Target, an N-acetylglutamate synthase-like GNAT family acetyltransferase from the Terrabacteria group: MLREAVESDVPAIGALMRRSVREVFPLFHDDRETAAAARYLTEPDTVLIEDRTYYVHEAGGQIVACGGWSRRDKLYTGSGAAPTDDRMLDPATEPARVRAMFVRGDWTRRGLGRAILARCEQAARAEGFGALVLMATLPGVPLYRSFGFRELRSTRIPLPNGVFLDGVSMEYPLSTAAG

Starting minibinder, 94 residues: MSEEDRREREIPPETEADIAELAEVDPELAEQLRALLRDPGVNIAGLTAIMKARGLTQNAELRRGVREHVLEYGDNSPPALVRVISRALVRLAQ

This is the structural model for those sequences.
Amino acid sequence: MLREAVESDVPAIGALMRRSVREVFPLFHDDRETAAAARYLTEPDTVLIEDRTYYVHEAGGQIVACGGWSRRDKLYTGSGAAPTDDRMLDPATEPARVRAMFVRGDWTRRGLGRAILARCEQAARAEGFGALVLMATLPGVPLYRSFGFRELRSTRIPLPNGVFLDGVSMEYPLSTAAG
Amino acid sequence: MSEEDRREREIPPETEADIAELAEVDPELAEQLRALLRDPGVNIAGLTAIMKARGLTQNAELRRGVREHVLEYGDNSPPALVRVISRALVRLAQ
Repeated sequence: MLREAVESDVPAIGALMRRSVREVFPLFHDDRETAAAARYLTEPDTVLIEDRTYYVHEAGGQIVACGGWSRRDKLYTGSGAAPTDDRMLDPATEPARVRAMFVRGDWTRRGLGRAILARCEQAARAEGFGALVLMATLPGVPLYRSFGFRELRSTRIPLPNGVFLDGVSMEYPLSTAAG
Repeated sequence: MSEEDRREREIPPETEADIAELAEVDPELAEQLRALLRDPGVNIAGLTAIMKARGLTQNAELRRGVREHVLEYGDNSPPALVRVISRALVRLAQ
């Protein structure tokens, strides 16, 4: 059951994020990288919930997937060291951001990530945005690529404790007009 | 039950071939991965558990190969274990 997240979901969303990192990251990253990601990439950004652009998939009374998008100038979540992100993007010239996508490792292969991305696509297009952009950690790249995101560049994602994670910036066009 | 649902429950032929090649060097691991992938409830958590139990999440060369294969860097033919893990990851992550 896909729905907008509410503030009372925040503890469950955080737990899902940490569980997802611990189940998926060891296949790509060492223990130090995995622990840093579990600590610093898994703090829910309540601004997205306040903006009503964050979604959860609920099954059996549990949140098993989450993710959303932002109309604000922040590309990824960091634990307390985020850049200033109160600026609203201009839909005519700036792409919307896909943010904080997590699927519980025992709930993968059921299209939940794609469903959340489709909801983000629909909502951002309705607000006049011409594209989505995101910063993917490596485990997320297959989902975004299969959805139709294109890779723009490889980069390094700095974490507050000095660990760097490999990342890939990606873009997905939303324009409905060819000319 | 649709044809798409049946196909998602079967091990794809290319993955079966990779498992068979893995069995030539590590038959016990090949059988563990085959059993996992035949399980209708297969998911990433189960794959990670097998890899952790075998100490394979501590193998930097394996992780590098998986990253390169998942990200589709070049046309190199990585070892069978890398191919099995990467194909499973791509399929199970969607």

The site centres on target residues E23 to D31, including the nonpolar V24, P26, L27 and F28. Beside them lie the target's G105 to R109 loop and a helix bearing L138, P142 and R145. The binder faces this surface with helices 3, 4 and 5 and nearby loops. Every structure and binding outcome here is computed, not measured.

## Mutant 1: V70S/Q94W

Problem: Is the binder with V70S/Q94W predicted to be weaker or stronger than the starting design?

Solution: Weaker. Binder V70 rests against target F28 and P142, whereas serine holds no lasting contact. At the binder's tail, W94 trades target G111 and S146 for new partners, including F102, V103 and L143. Losing valine's nonpolar contact may outweigh that gain, but the swaps are not tested separately. Both are dropped.

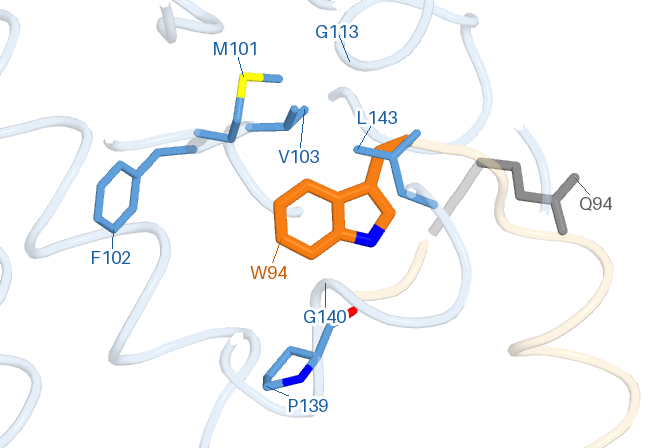
Q94W, with the old side chain gray, the new one orange and target residues, including F102, V103 and L143, blue. Each close-up shows one of several predicted models, with close polar atoms joined by dashes; the discussion ignores those that don't recur across predictions.

## Mutant 2: I44F/T57R

Problem: Which word fits the predicted binding of I44F/T57R relative to the start, stronger or weaker?

Solution: Weaker, by a wide margin. Binder F44 keeps target V24 and reaches L27, but loses isoleucine's contact with T108 and backbone hydrogen bond to G105. Binder R57 adds a salt bridge to target D31. Perhaps the bulky ring pushes helix 3 off the target loop, though either swap could be responsible. The starting design stays.

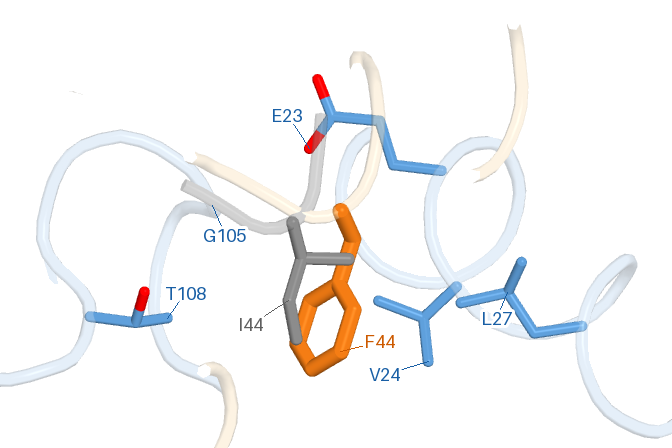
I44F among target V24, L27, G105 and T108.

## Mutant 3: Q58N/V66A/L92E

Problem: What is the expected binding outcome of Q58N/V66A/L92E relative to the start?

Solution: Likely much impaired, so it is set aside. No reliable pose emerges, leaving only the old contacts as clues. Binder Q58 hydrogen-bonds to target D31, V66 grazes target L27, and L92 lies against target R109. Shortening two side chains and charging a third could disturb any of these.

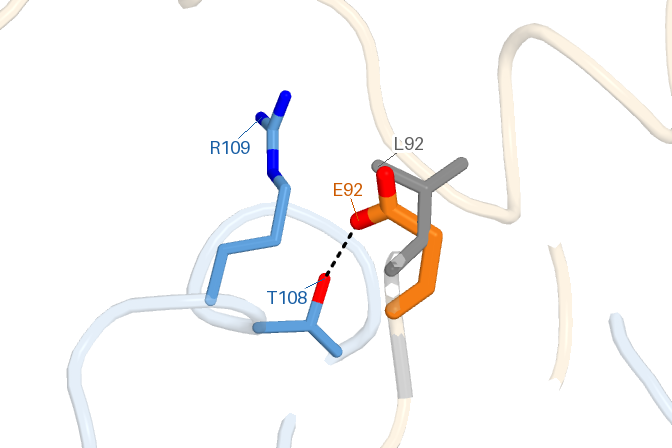
L92E with target T108 and R109.

## Mutant 4: K52Q

Problem: In deciding what to keep, should we expect K52Q to bind worse than the start?

Solution: No, about the same. Binder K52 leans on target P26, which glutamine only brushes, while binder Y73 gains a hydrogen bond to target S154. Lysine's charge and reach seem dispensable here, but the swap is not adopted.

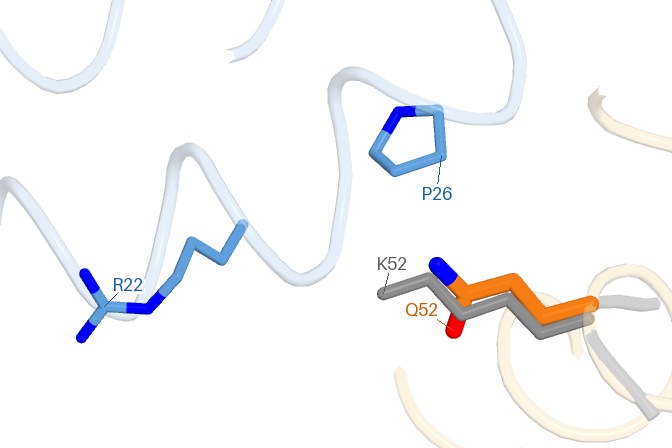
K52Q near target R22 and P26.

## Mutant 5: Q32E/G46A

Problem: Does Q32E/G46A hurt predicted binding?

Solution: No, it helps, and this becomes the best design so far. Neither position steadily touches the target before or after, although binder R63 gains contact with target L27. Alanine favors a helix more than glycine does and might steady helix 3, but the contacts do not establish the cause or which swap matters.

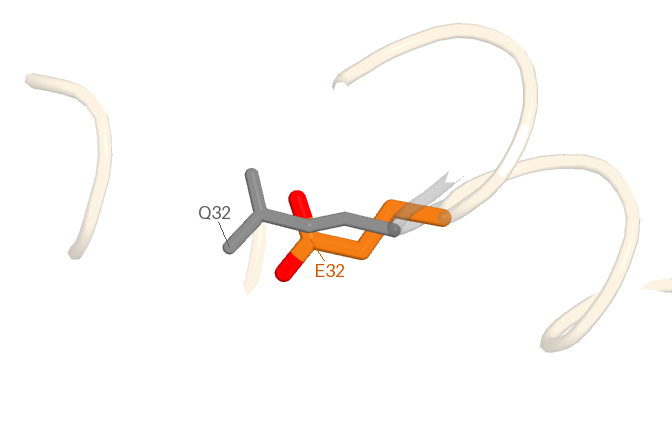
Q32E, with no target residue close enough to draw.

## Mutant 6: R63K/L71E/L89W

Problem: Is R63K/L71E/L89W predicted to be a stronger binder than the best design so far?

Solution: No, it is far weaker and is dropped. Binder K63 hydrogen-bonds to the target backbone at P26 and H29 but loses arginine's contact with D30. Binder E71 gives up leucine's packing against target L138 and V141, nonpolar partners ill suited to a carboxylate. Binder W89 spreads beyond target L27 and F28 to V24, P139 and P142, while binder L47 loses target L27. Crowding and lost nonpolar contact are both plausible causes.

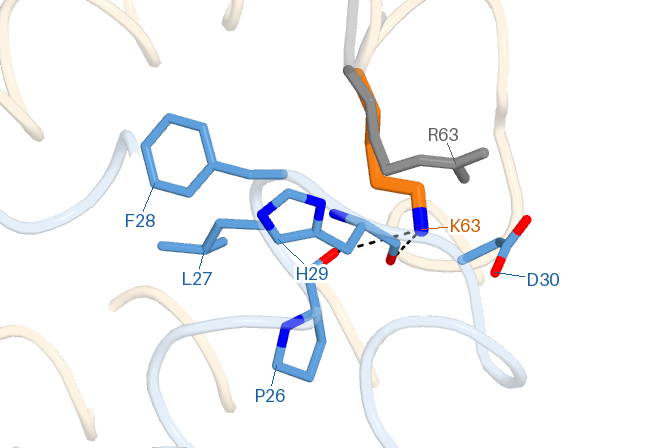
R63K beside target P26 through D30.

## Mutant 7: E72R

Problem: Weaker or stronger in the prediction: the binder with E72R?

Solution: Neither, and the best design so far stands. Binder E72 forms a salt bridge with target R145, while arginine finds no steady partner. Since reversing the charge changes so little, that bridge probably contributes little overall.

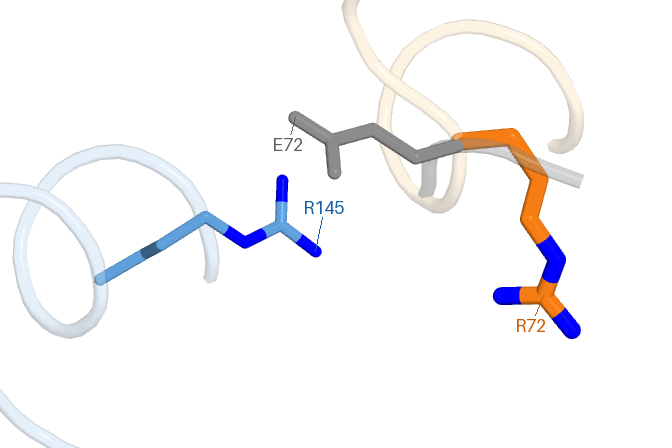
E72R with target R145.

## Mutant 8: T48Y/R63I/L92Y

Problem: Which word describes the modelled binding of T48Y/R63I/L92Y, stronger or weaker?

Solution: Much weaker, with no dependable pose, so it is discarded. Beforehand, binder T48 hydrogen-bonds to the backbone of target E23, R63 lies along target L27 to D30, and L92 meets target R109. The tyrosines may be too large, and isoleucine lacks arginine's reach, but their effects cannot be separated.

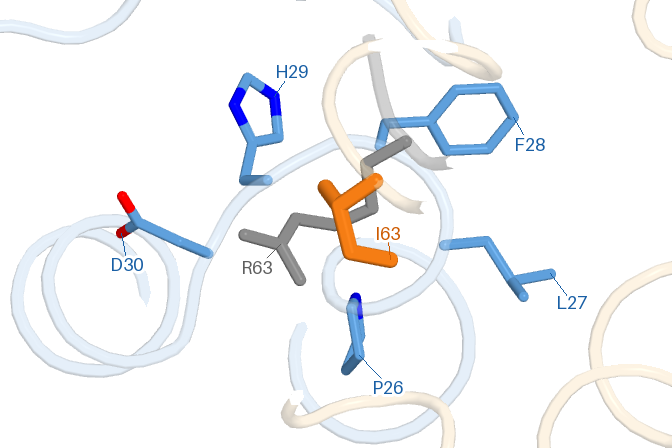
R63I with target P26 through D30.

## Mutant 9: L47G/E72N/L89Y

Problem: How is L47G/E72N/L89Y expected to bind relative to the best design so far?

Solution: Likely far worse; its placement is uncertain and it is not kept. Binder L47 and L89 both cover target L27, and L89 also meets target F28. Glycine removes a side chain and tyrosine adds bulk and polarity. These seem likelier causes than E72N, since E72R loses the same salt bridge without evident cost.

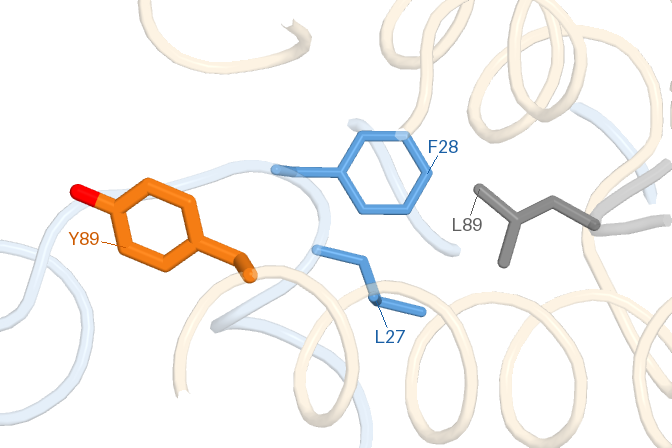
L89Y laid onto the earlier design's pose, beside target L27 and F28.

## Mutant 10: N43Y/A93I

Problem: Should we expect N43Y/A93I to bind worse than the best design so far?

Solution: Yes, far worse, so we leave it behind. Binder N43 sits against target G105 and D106, and A93 against target P142. Larger side chains may not fit these places, though without a trustworthy pose this remains a guess.

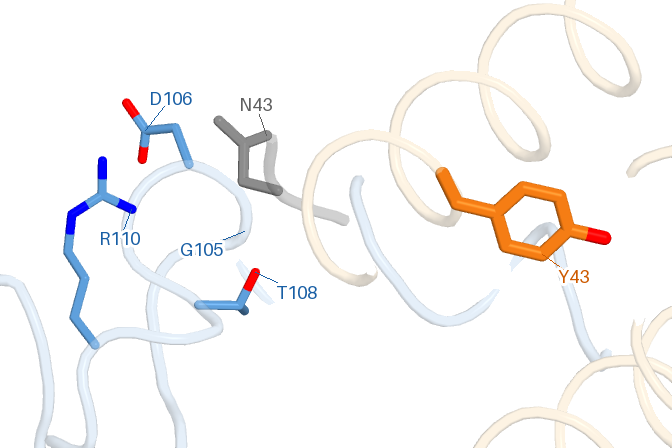
N43Y laid onto the earlier design's pose, near target G105, D106, T108 and R110.

## Mutant 11: R63P/R67K/A93G

Problem: Does R63P/R67K/A93G hurt computed binding?

Solution: Yes, severely, and it is dropped. In the best design so far, binder R63 follows target L27 to D30, R67 touches target L138, and A93 touches target P142. The mutant has no settled pose. Proline could distort helix 4, and the other swaps could thin the packing. Every mutant replacing R63 fares badly, but each carries other swaps too.

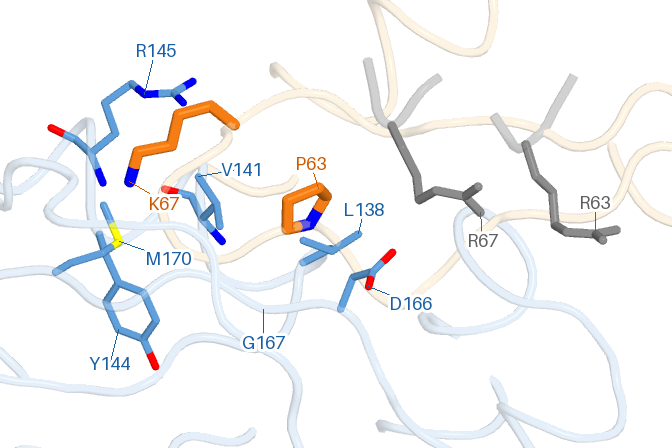
R63P/R67K laid onto the earlier design's pose, with target residues including L138, V141, R145 and D166.

## Mutant 12: E8L/V42A/E72R

Problem: Is E8L/V42A/E72R modelled as a stronger binder?

Solution: Yes, stronger, and all three swaps carry forward. Binder E8 has no steady contact, whereas L8 lies against target R109 and makes a backbone hydrogen bond to it. Binder A42, like valine, only skims that loop, and R72 again forfeits the salt bridge to target R145. Binder D39 and N43 gain hydrogen bonds to target R109 and D106, respectively. As E72R alone is about neutral, the gain probably needs one or both other swaps, perhaps through a better fit to the loop.

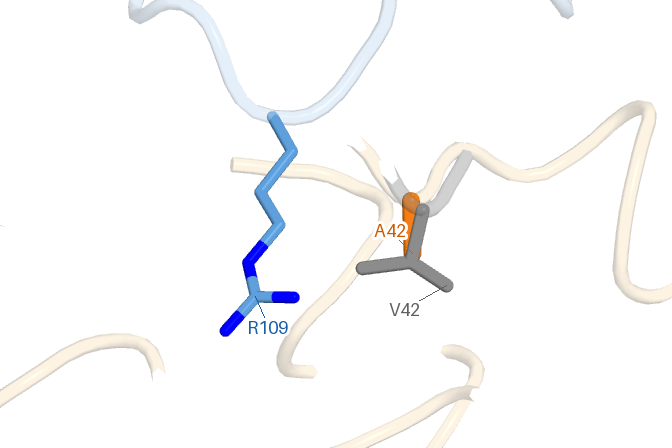
V42A near target R109.

## Mutant 13: P79E

Problem: Weaker or stronger, as predicted against the best design so far: the binder with P79E?

Solution: Stronger, and it is kept. Neither proline nor glutamate at this helix 5 position steadily touches the target, but the pose shifts. Binder I44 gains packing against target L27 and G105, and N76 hydrogen-bonds to the backbone of target P139. Binder L8 and D39 release target R109. The benefit appears indirect, possibly because removing proline lets the backbone settle differently.

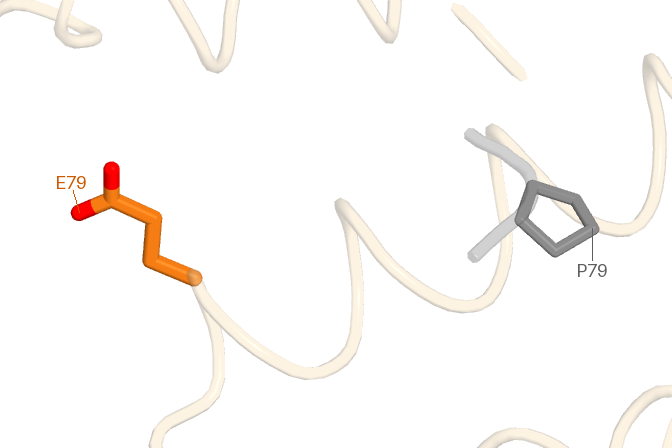
P79E, with the old binder laid onto the new pose and no target residue close enough to draw.

## Mutant 14: T48N

Problem: Which word suits the expected binding of T48N, stronger or weaker?

Solution: Far weaker, so threonine stays. Binder N48 retains the hydrogen bond to target E23's backbone, still meets E23 and P26, and even adds L27. Yet binder I44 loses target L27 and G105, and R67 loses its hydrogen bond to the backbone of target F28. Threonine's compact, branched shape may seat the surrounding interface in a way that asparagine cannot.

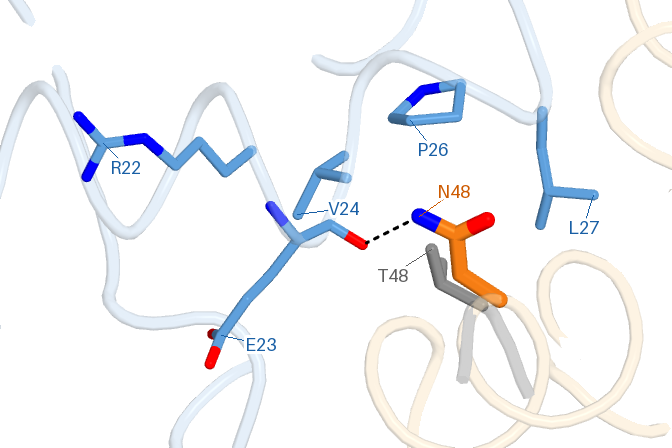
T48N among target R22, E23, V24, P26 and L27.

## Mutant 15: S77Q

Problem: What binding outcome is expected for S77Q relative to the best design so far?

Solution: Likely comparable, and the swap is not retained. Serine and glutamine in this binder loop both rest against target R109, so the extra length seems to add little.

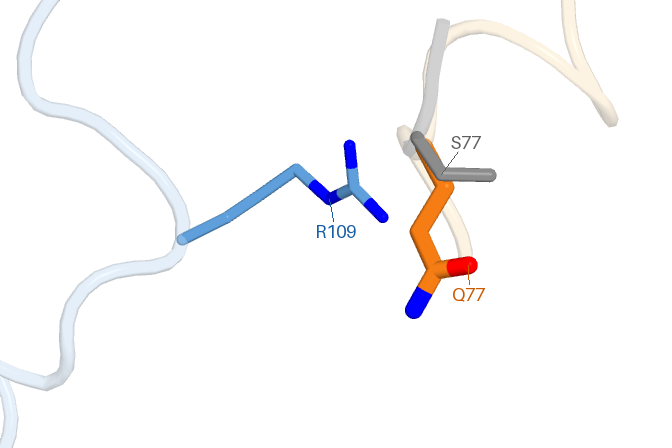
S77Q beside target R109.

## The resulting design

The best design overall carries E8L/Q32E/V42A/G46A/E72R/P79E. It is predicted to bind far better than the start, with a confidently modelled interface.

Final sequence: MSEEDRRLREIPPETEADIAELAEVDPELAEELRALLRDPGANIAALTAIMKARGLTQNAELRRGVREHVLRYGDNSPEALVRVISRALVRLAQ

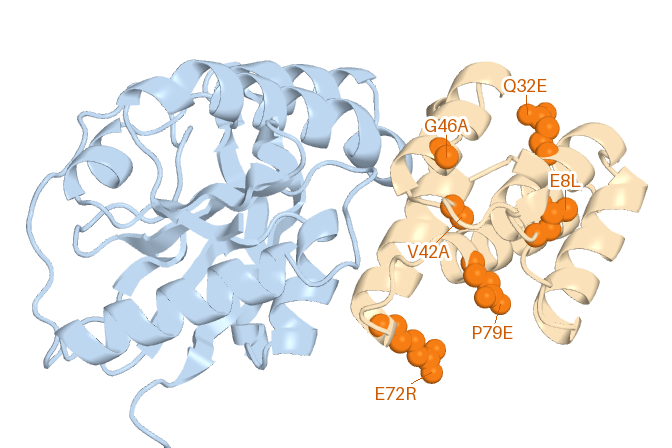
The whole final complex, with the target pale blue, the binder pale orange and side chains that differ from the start as orange spheres.

## What this target wants

The predictions favor moderately sized nonpolar side chains over target V24, L27 and F28, supplied by binder I44, L47, M51, V66 and V70, with L71 covering target L138. Around them, they favor threonine at binder position 48 against target E23 and P26. They also support keeping binder Q58 at target D31 and the long arginines at 63 and 67 beside target F28. Among these positions, only T48 is tested alone.

The predicted gains come from swaps at the edge of the interface or away from it, while K52Q, E72R and S77Q each change little. The predictions argue against asparagine at binder position 48. Less certainly, because the swaps come in groups, they argue against aromatic bulk at 43, 44, 48 or 89, polar replacements at 70 or 71, and glycine or proline at contact positions in the binder's helices.